# Shaping a minibinder against a Streptomyces nitroreductase

A tryptophan on a short stretch of helix marks this site on a Streptomyces nitroreductase, amid loops rich in arginine. The binder is an 81-residue miniprotein. Every structure here is computed, and every verdict on binding is inferred from those models rather than measured.

Target sequence: MTDTIHDNPTPWVADHIRRFEETGGHPRPGVADLLLTTRGRRSGLLRRTALAYVRDGDAYVLTASNAGADRHPSWYLNLLAIPEVTLQVGGATFPATASESARLWPAVVDAMPSYAAYRTATTRKIPLVLVTPTRRAS

Starting binder: DDENKIDGAPEPLIDATKKDKNGNYTLTQEVAGKTFTVTASSSKKLFKLAAKKIDELMKDAKKSQKKFMKAVVKEEIKALD

This is the structural model for those sequences.
């Protein structure tokens, strides 16, 4: 099967991905952004979208806010089923492994205080995902 | 597995500043790929203007998503204190 990457087709997200690529990973000032590629849990297709992140040591913390929607985003559901993902941070692309980590909420809110609203403003409990780069050899 | 749904979008950039030399607070926010700026003499008025802009720019979104975005803006404005 060809591993063609299918970008998020939403117009403003597609524009954000384009700006990410054009700027070497800096589509907007003052925000840490990355590209996340997951494998679709039903289709088997590679799906890529853009997300803000917070660092936790060597790992990356993603917030499955889905703009406050009452359902989880597809990328989160995909990585629950298939936790092997790919990240692009700046100009570097690398494999990583995802896991859910609600314990990181205090650190995320310390880094991004407005994210406190994410815990209380929706009936859906917004997950945090810890994405750790995969090391082939130490 | 519908990748054209509103998911995976980057969290909005929200930048609120303390009073400037004219006594005004300013908030700039990205909503659904669009950016707006509002200015007001109090944090309470700043939130009211931002909430109105969210209603305009997210007119096709569900009420829960507009409520979520307003809650995020409120936390950002609260942090000015």
């Amino acid at each position: 099967m060809t591993d063609t990457i299918h970008d998020n087709p939403t117009p403003w997200v597609a524009d954000h991905i384009r700006r990410f690529e054009e700027t070497g990973g800096h589509p907007r000032p003052g925000v840490a952004d990355l590209l996340l590629t997951t494998r679709g849990r039903r289709s088997g297709l590679l799906r890529r979208t853009a997300l803000a992140y917070v660092r936790d040591g060597d790992a990356y913390v993603l917030t499955a806010s889905n703009a406050g929607a009452d359902r989880h985003p597809s990328w989160y559901l995909n990585l629950l089923a298939i936790p092997e993902v790919t990240l692009q941070v700046g100009g570097a692309t690398f494999p990583a492994t995802a896991s859910e980590s609600a314990r990181l909420w205090p650190a995320v809110v310390d880094a991004m205080p407005s994210y406190a609203a994410y815990r209380t403003a929706t009936t859906r409990k917004i997950p945090l995902v810890l994405v750790t780069p995969t090391r082939r050899a130490s | 597995d519908d990748e054209n749904k509103i998911d995976g979008a980057p969290e909005p950039l929200i930048d609120a500043t303390k009073k400037d030399k004219n006594g005004n607070y300013t908030l700039t926010q990205e909503v659904a790929g669009k950016t707006f700026t509002v200015t007001a003499s109090s944090s309470k008025k700043l939130f009211k203007l931002a909430a109105k802009k969210i209603d305009e720019l997210m007119k096709d979104a569900k009420k829960s998503q507009k409520k979520f975005m307003k809650a995020v803006v409120k936390e950002e404005i609260k942090a000015l204190d």

Substitutions always refer to the binder. Each design is built on, and compared with, the incumbent, meaning the best design so far.

## p.Lys5Phe and p.Pro10Leu

Q: What do p.Lys5Phe and p.Pro10Leu do in the binder's first loop?

A: They are predicted to weaken binding. Binder Pro10 rests against target His16, Ala50 and Leu51, while Lys5 only grazes target Thr10. The variant cannot be placed reliably; losing proline's compact, rigid ring may be why.

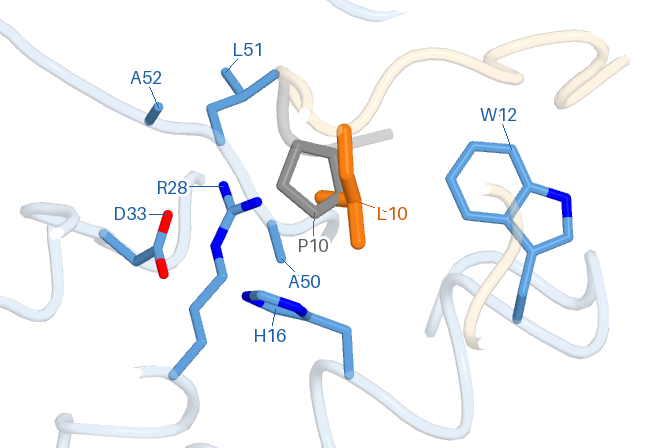
Here p.Pro10Leu appears near target His16, Ala50 and Leu51, with the old side chain gray, the new orange and target residues blue. Each close-up shows one of several predicted models, with close polar atoms joined by dashes; the text follows the consensus of the predictions, so the two can differ.

## p.Asp1Gln and p.Glu11Ser

Q: What follows when p.Asp1Gln and p.Glu11Ser remove two charges?

A: Predicted binding is weaker, with no dependable pose. In the incumbent, Asp1 forms a salt bridge with target Arg41, and Glu11 hydrogen-bonds to target Ser65 and leans on Tyr118. Either carboxylate could matter.

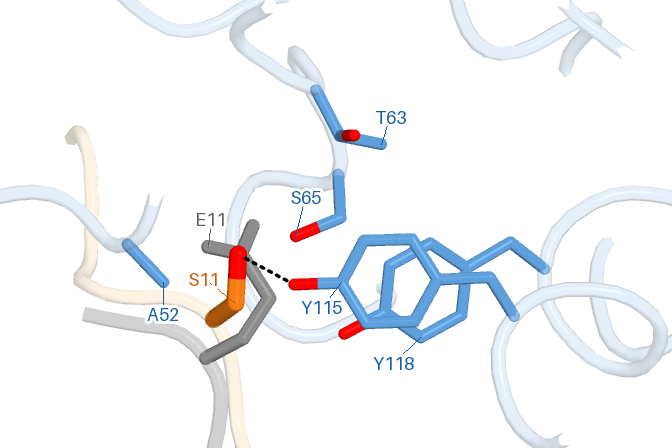
Binder p.Glu11Ser is drawn with target Ser65, Tyr115 and Tyr118.

## p.Ala32Tyr and p.Phe68Leu

Q: How do p.Ala32Tyr and p.Phe68Leu fare?

A: They are expected to hurt badly, and no convincing complex emerges. The binder's helical Phe68 lies against target Ala67, Gly68, Tyr118, Thr122 and Ile126, a surface leucine may cover poorly. Tyrosine might also crowd target Trp12, which binder Ala32 touches.

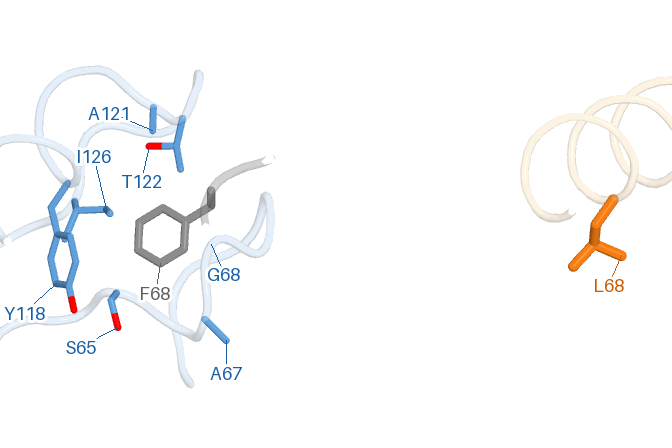
Overlaid on the earlier pose, p.Phe68Leu appears with target Ala67, Tyr118 and Thr122.

## p.Glu30Ser and p.Ala71Ile

Q: What about p.Glu30Ser in a strand and p.Ala71Ile in a helix?

A: The pair is expected to hurt. Serine cannot keep Glu30's salt bridge to target Arg28, and isoleucine adds bulk where alanine skims target Ala117 and Ala121. The variant's placement is too uncertain to separate these effects.

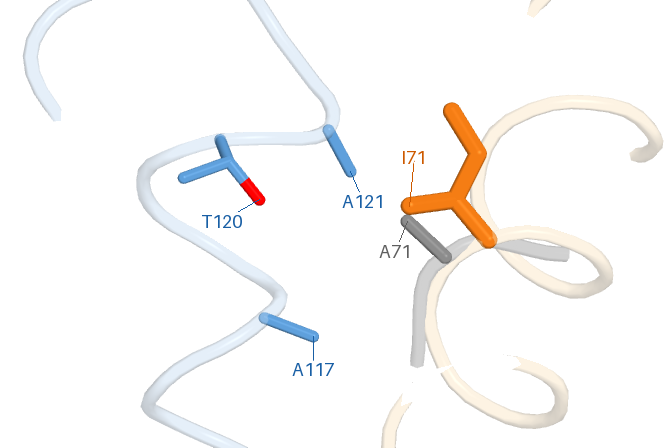
Binder p.Ala71Ile is shown beside target Ala117, Thr120 and Ala121.

## p.Asn4Met and p.Ala32Glu

Q: How do the loop substitutions p.Asn4Met and p.Ala32Glu compare?

A: Predicted binding is stronger, and both carry forward. Binder residue 4 trades a faint contact with target Pro9 for one with Ser74, while binder Glu32 meets target Trp12 as alanine does. These contacts do not explain the gain.

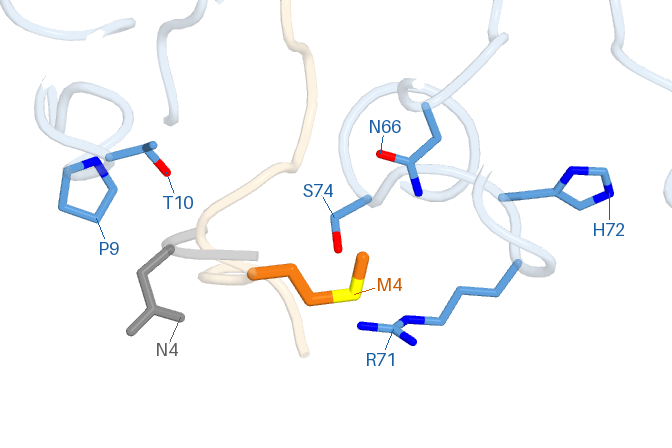
Binder p.Asn4Met appears with target Pro9 and Ser74.

## p.Ser64Asn and p.Phe68Trp

Q: What happens when p.Ser64Asn and p.Phe68Trp enlarge two helical side chains?

A: They are predicted to weaken binding. Tryptophan additionally reaches target Ser65 and Ala121, and Asn64 stays peripheral. However, binder Gln65 loses its hydrogen bond to target Ala67, and binder Glu75 leaves target Ser114. The extra bulk may displace the helix.

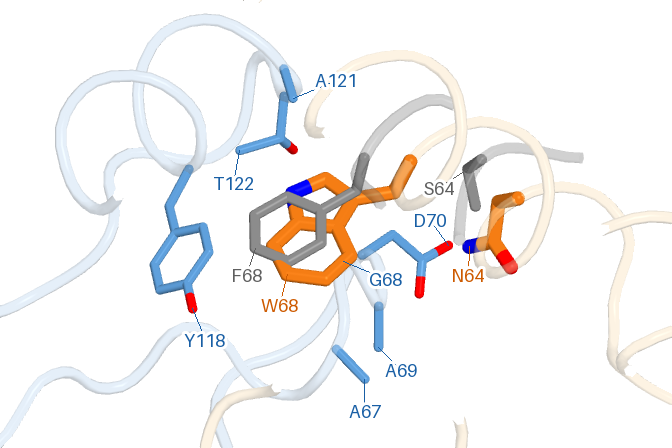
Binder p.Phe68Trp and p.Ser64Asn are drawn with target Gly68, Asp70 and Tyr118.

## p.Asp7Asn and p.Leu13Tyr

Q: What is the effect of p.Asp7Asn with p.Leu13Tyr?

A: They are expected to help, giving a new incumbent. In the binder's loop, Asn7 keeps a backbone hydrogen bond to target Asn8 and now nestles against it, giving up target Thr49 and Pro73. Binder Tyr13 covers target Gly30 as well as Val31, so broader packing may contribute.

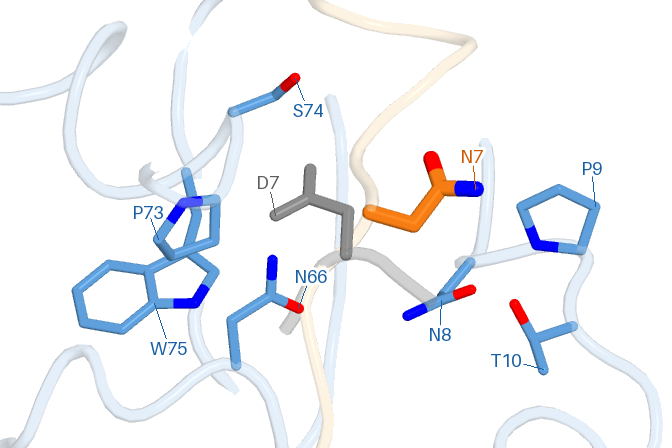
Binder p.Asp7Asn is shown among target Asn8, Pro73 and Trp75.

## p.Pro12Ala and p.Gln65Asp

Q: Where do p.Pro12Ala and p.Gln65Asp lead?

A: Predicted binding is much weaker, without a trustworthy pose. Binder Pro12 hardly meets the target but may stiffen its loop. Binder Gln65 rests on target Ala69, where a shorter, charged aspartate may fit poorly.

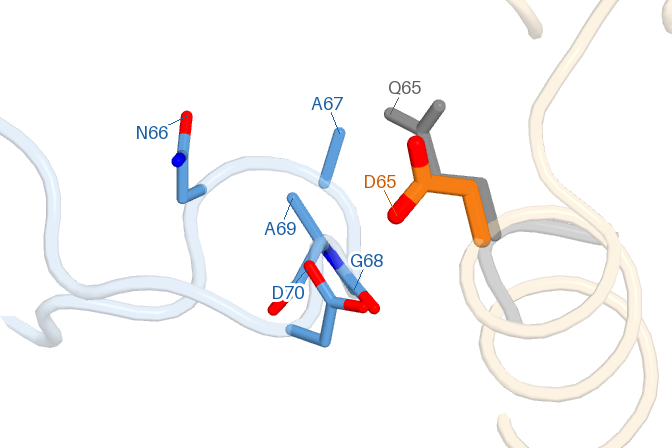
Laid onto the earlier pose, p.Gln65Asp appears with target Ala67, Ala69 and Asp70.

## p.Ile6Asp and p.Lys62Glu

Q: What follows when p.Ile6Asp and p.Lys62Glu add acids to two loops?

A: They are predicted to strengthen binding, and both are kept. Each forms a salt bridge with target Arg71, whereas binder Lys62 has no lasting contact. Binder Asp6 also hydrogen-bonds to target Asn66 and retains the backbone bonds to target Ser74. Complementing the arginine's charge plausibly explains the gain.

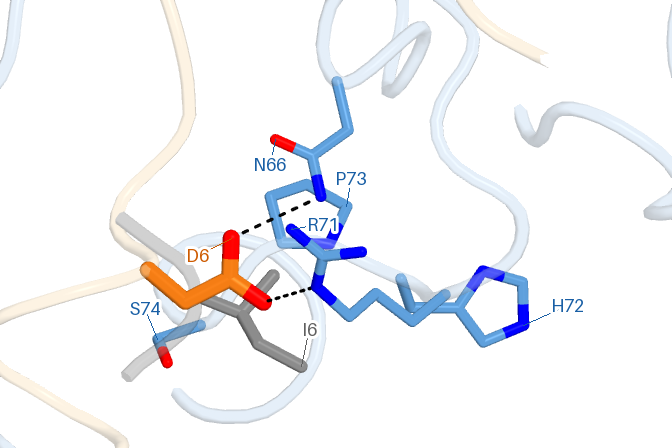
Binder p.Ile6Asp is drawn with target Asn66, Arg71 and Ser74.

## p.Asp1Ser and p.Gly8Ala

Q: How does a design with p.Asp1Ser and p.Gly8Ala do?

A: Its predicted binding is weaker. Alanine adds packing against target Asn66 and Pro73, but serine forfeits a salt bridge to target Arg47. Binder Glu3 also loses its bridge to target Arg41, and binder Asp6 its bond to target Asn66. The polar losses may outweigh the packing.

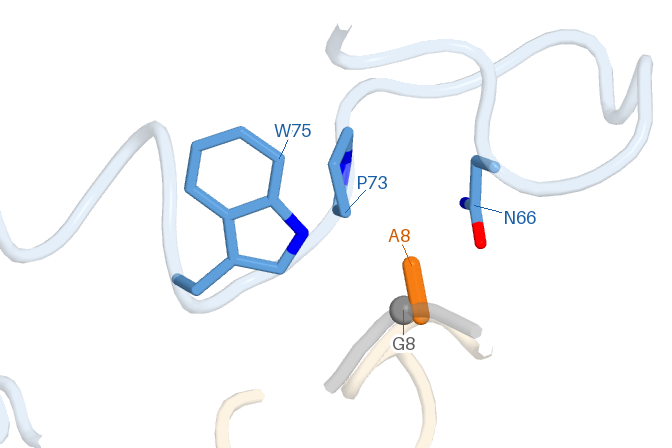
Binder p.Gly8Ala appears beside target Asn66, Pro73 and Trp75.

## p.Asp2Glu and p.Glu3Asp

Q: What does swapping neighbouring acids, p.Asp2Glu and p.Glu3Asp, do?

A: Predicted binding is essentially unchanged, so the incumbent stays. Binder Glu2 reaches target Arg42, while the shorter Asp3 holds target Ser43 and Arg47 but loses its bonds to Arg41 and Arg42. Gains and losses may cancel.

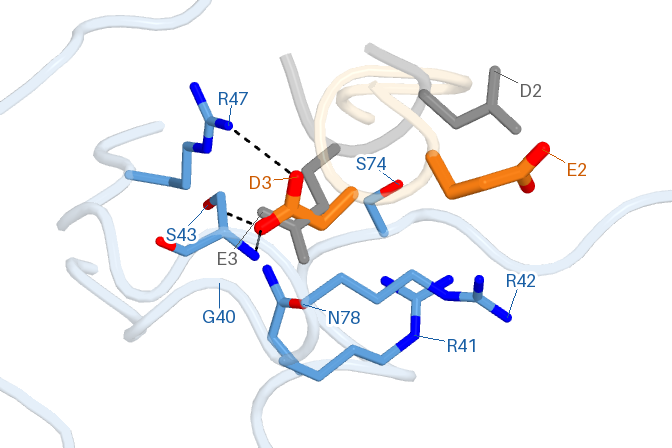
Binder p.Glu3Asp and p.Asp2Glu are shown with target Arg41, Arg42, Ser43 and Arg47.

## p.Glu11Pro and p.Glu32Lys

Q: What comes of p.Glu11Pro with p.Glu32Lys?

A: They are predicted to weaken binding greatly. Binder Glu11 hydrogen-bonds with target Arg28, Ala52 and Ser65 and lies against Tyr115 and Tyr118; proline keeps only glancing contacts. Binder Lys32 still touches target Trp12, making position 11 the likelier cause, though the charge reversal may contribute.

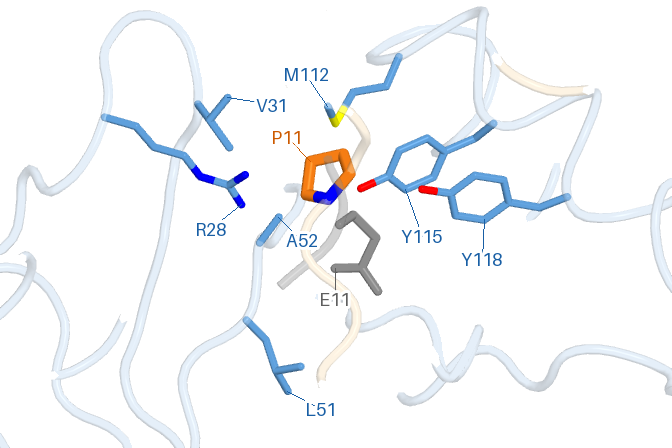
Binder p.Glu11Pro is drawn with target Arg28, Ala52, Tyr115 and Tyr118.

## p.Met4Asn and p.Asp15Lys

Q: How do p.Met4Asn, a reversion, and p.Asp15Lys fare?

A: They are expected to help, and both join the incumbent. Methionine touches only target Pro9, while asparagine adds target His6, Arg47 and a hydrogen bond to the target's Asp7 backbone. Binder position 15, in a strand, makes no persistent contact either way. Since removing and restoring Asn4 each accompany a gain, its value may depend on context, or the partner substitutions may be responsible.

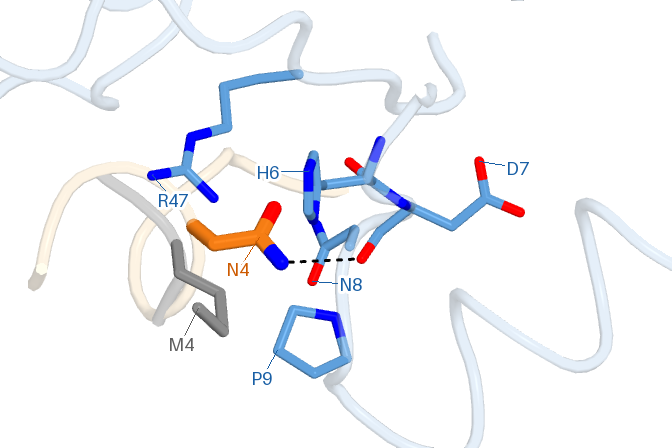
Binder p.Met4Asn appears with target His6, Asp7, Pro9 and Arg47.

## p.Glu11Leu and p.Glu76Met

Q: What if p.Glu11Leu and p.Glu76Met replace acids with hydrophobic residues?

A: Predicted binding is far weaker. Binder Met76 settles against target Ser114, but Leu11 retains none of glutamate's hydrogen bonds, making just one backbone bond to target Tyr118. This spot seems to need a polar tip as well as bulk.

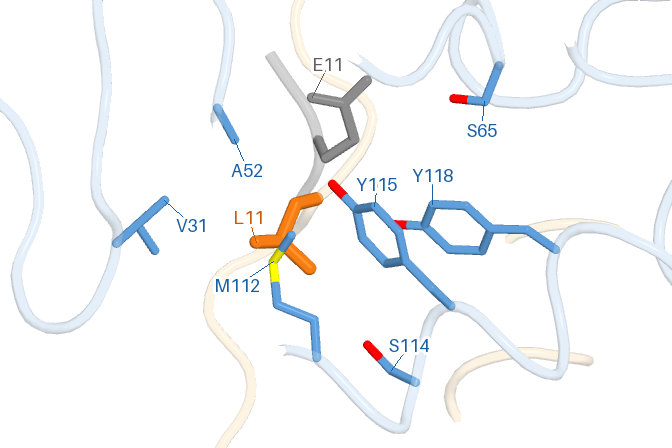
Binder p.Glu11Leu is shown with target Ala52, Ser65 and Tyr118.

## p.Glu3Asp and p.Asn4Arg

Q: What results from p.Glu3Asp alongside p.Asn4Arg?

A: Predicted binding stays about level, and neither is adopted. Binder Asp3 again keeps the salt bridge to target Arg47 but not Arg41, and binder Arg4 touches only target Arg47. This stretch appears tolerant.

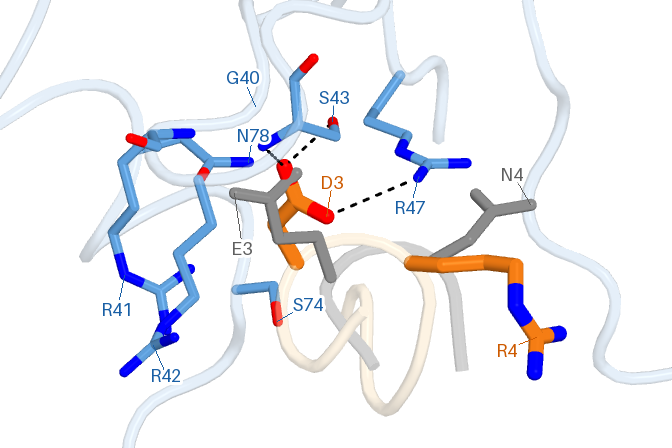
Binder p.Glu3Asp and p.Asn4Arg are drawn with target Arg41, Ser43 and Arg47.

## p.Glu11Pro and p.Glu75Asp

Q: How does p.Glu11Pro do when paired with p.Glu75Asp?

A: The pair is expected to hurt severely. Proline again loses the bonds to target Arg28, Ala52 and Ser65. On the binder's helix, Asp75 lacks glutamate's contacts with target Ser114, Ala116 and Ala117, perhaps because it is too short.

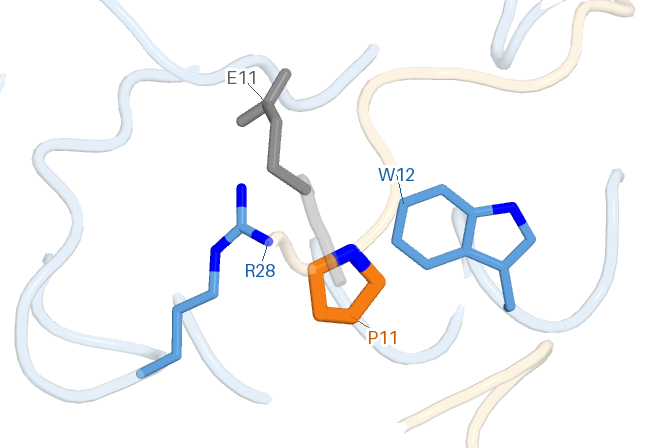
With the old binder laid onto the new pose, p.Glu11Pro appears near target Trp12 and Arg28.

## The resulting binder

The best design is the incumbent established by p.Met4Asn and p.Asp15Lys. It differs from the start by p.Ile6Asp, p.Asp7Asn, p.Leu13Tyr, p.Asp15Lys, p.Ala32Glu and p.Lys62Glu. Its predicted binding is far stronger, and its interface is modelled with confidence.

Final binder: DDENKDNGAPEPYIKATKKDKNGNYTLTQEVEGKTFTVTASSSKKLFKLAAKKIDELMKDAEKSQKKFMKAVVKEEIKALD

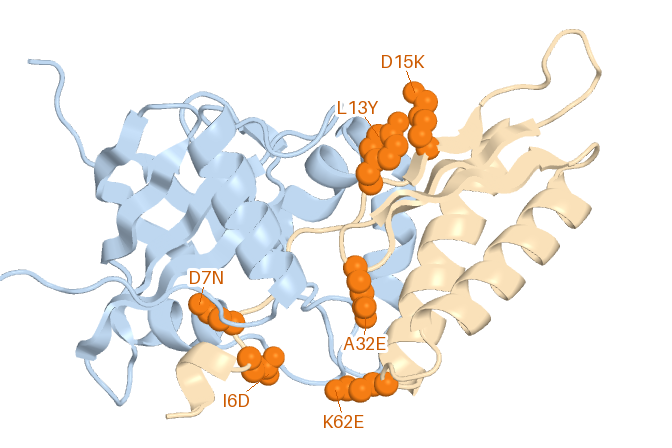
The final complex shows the target pale blue, the binder pale orange and side chains that differ from the start as orange spheres.

## What this target wants

Substitutions come in pairs here, so preferences at single positions are inferences. The predictions favor acids facing the target's arginines: binder Asp1 and either acid at position 3 for Arg47, binder Asp6 and Glu62 for Arg71, and binder Glu30 for Arg28.

The clearest preference is for binder Glu11, whose long side chain reaches target Ser65 and the Ala52 backbone. Every design with serine, leucine or proline there has weaker predicted binding.

For packing, the models favor binder Pro10 against target Trp12, His16 and Leu51, and a helix presenting Gln65, Phe68, Val72 and Glu75 to the target's Ala67 loop and Tyr118 helix. They also support keeping binder Asn7, Gly8, Pro12, Tyr13 and Glu32. They argue against stripping the arginine-facing acids, shortening binder Gln65 or Glu75, and making Phe68 smaller or larger.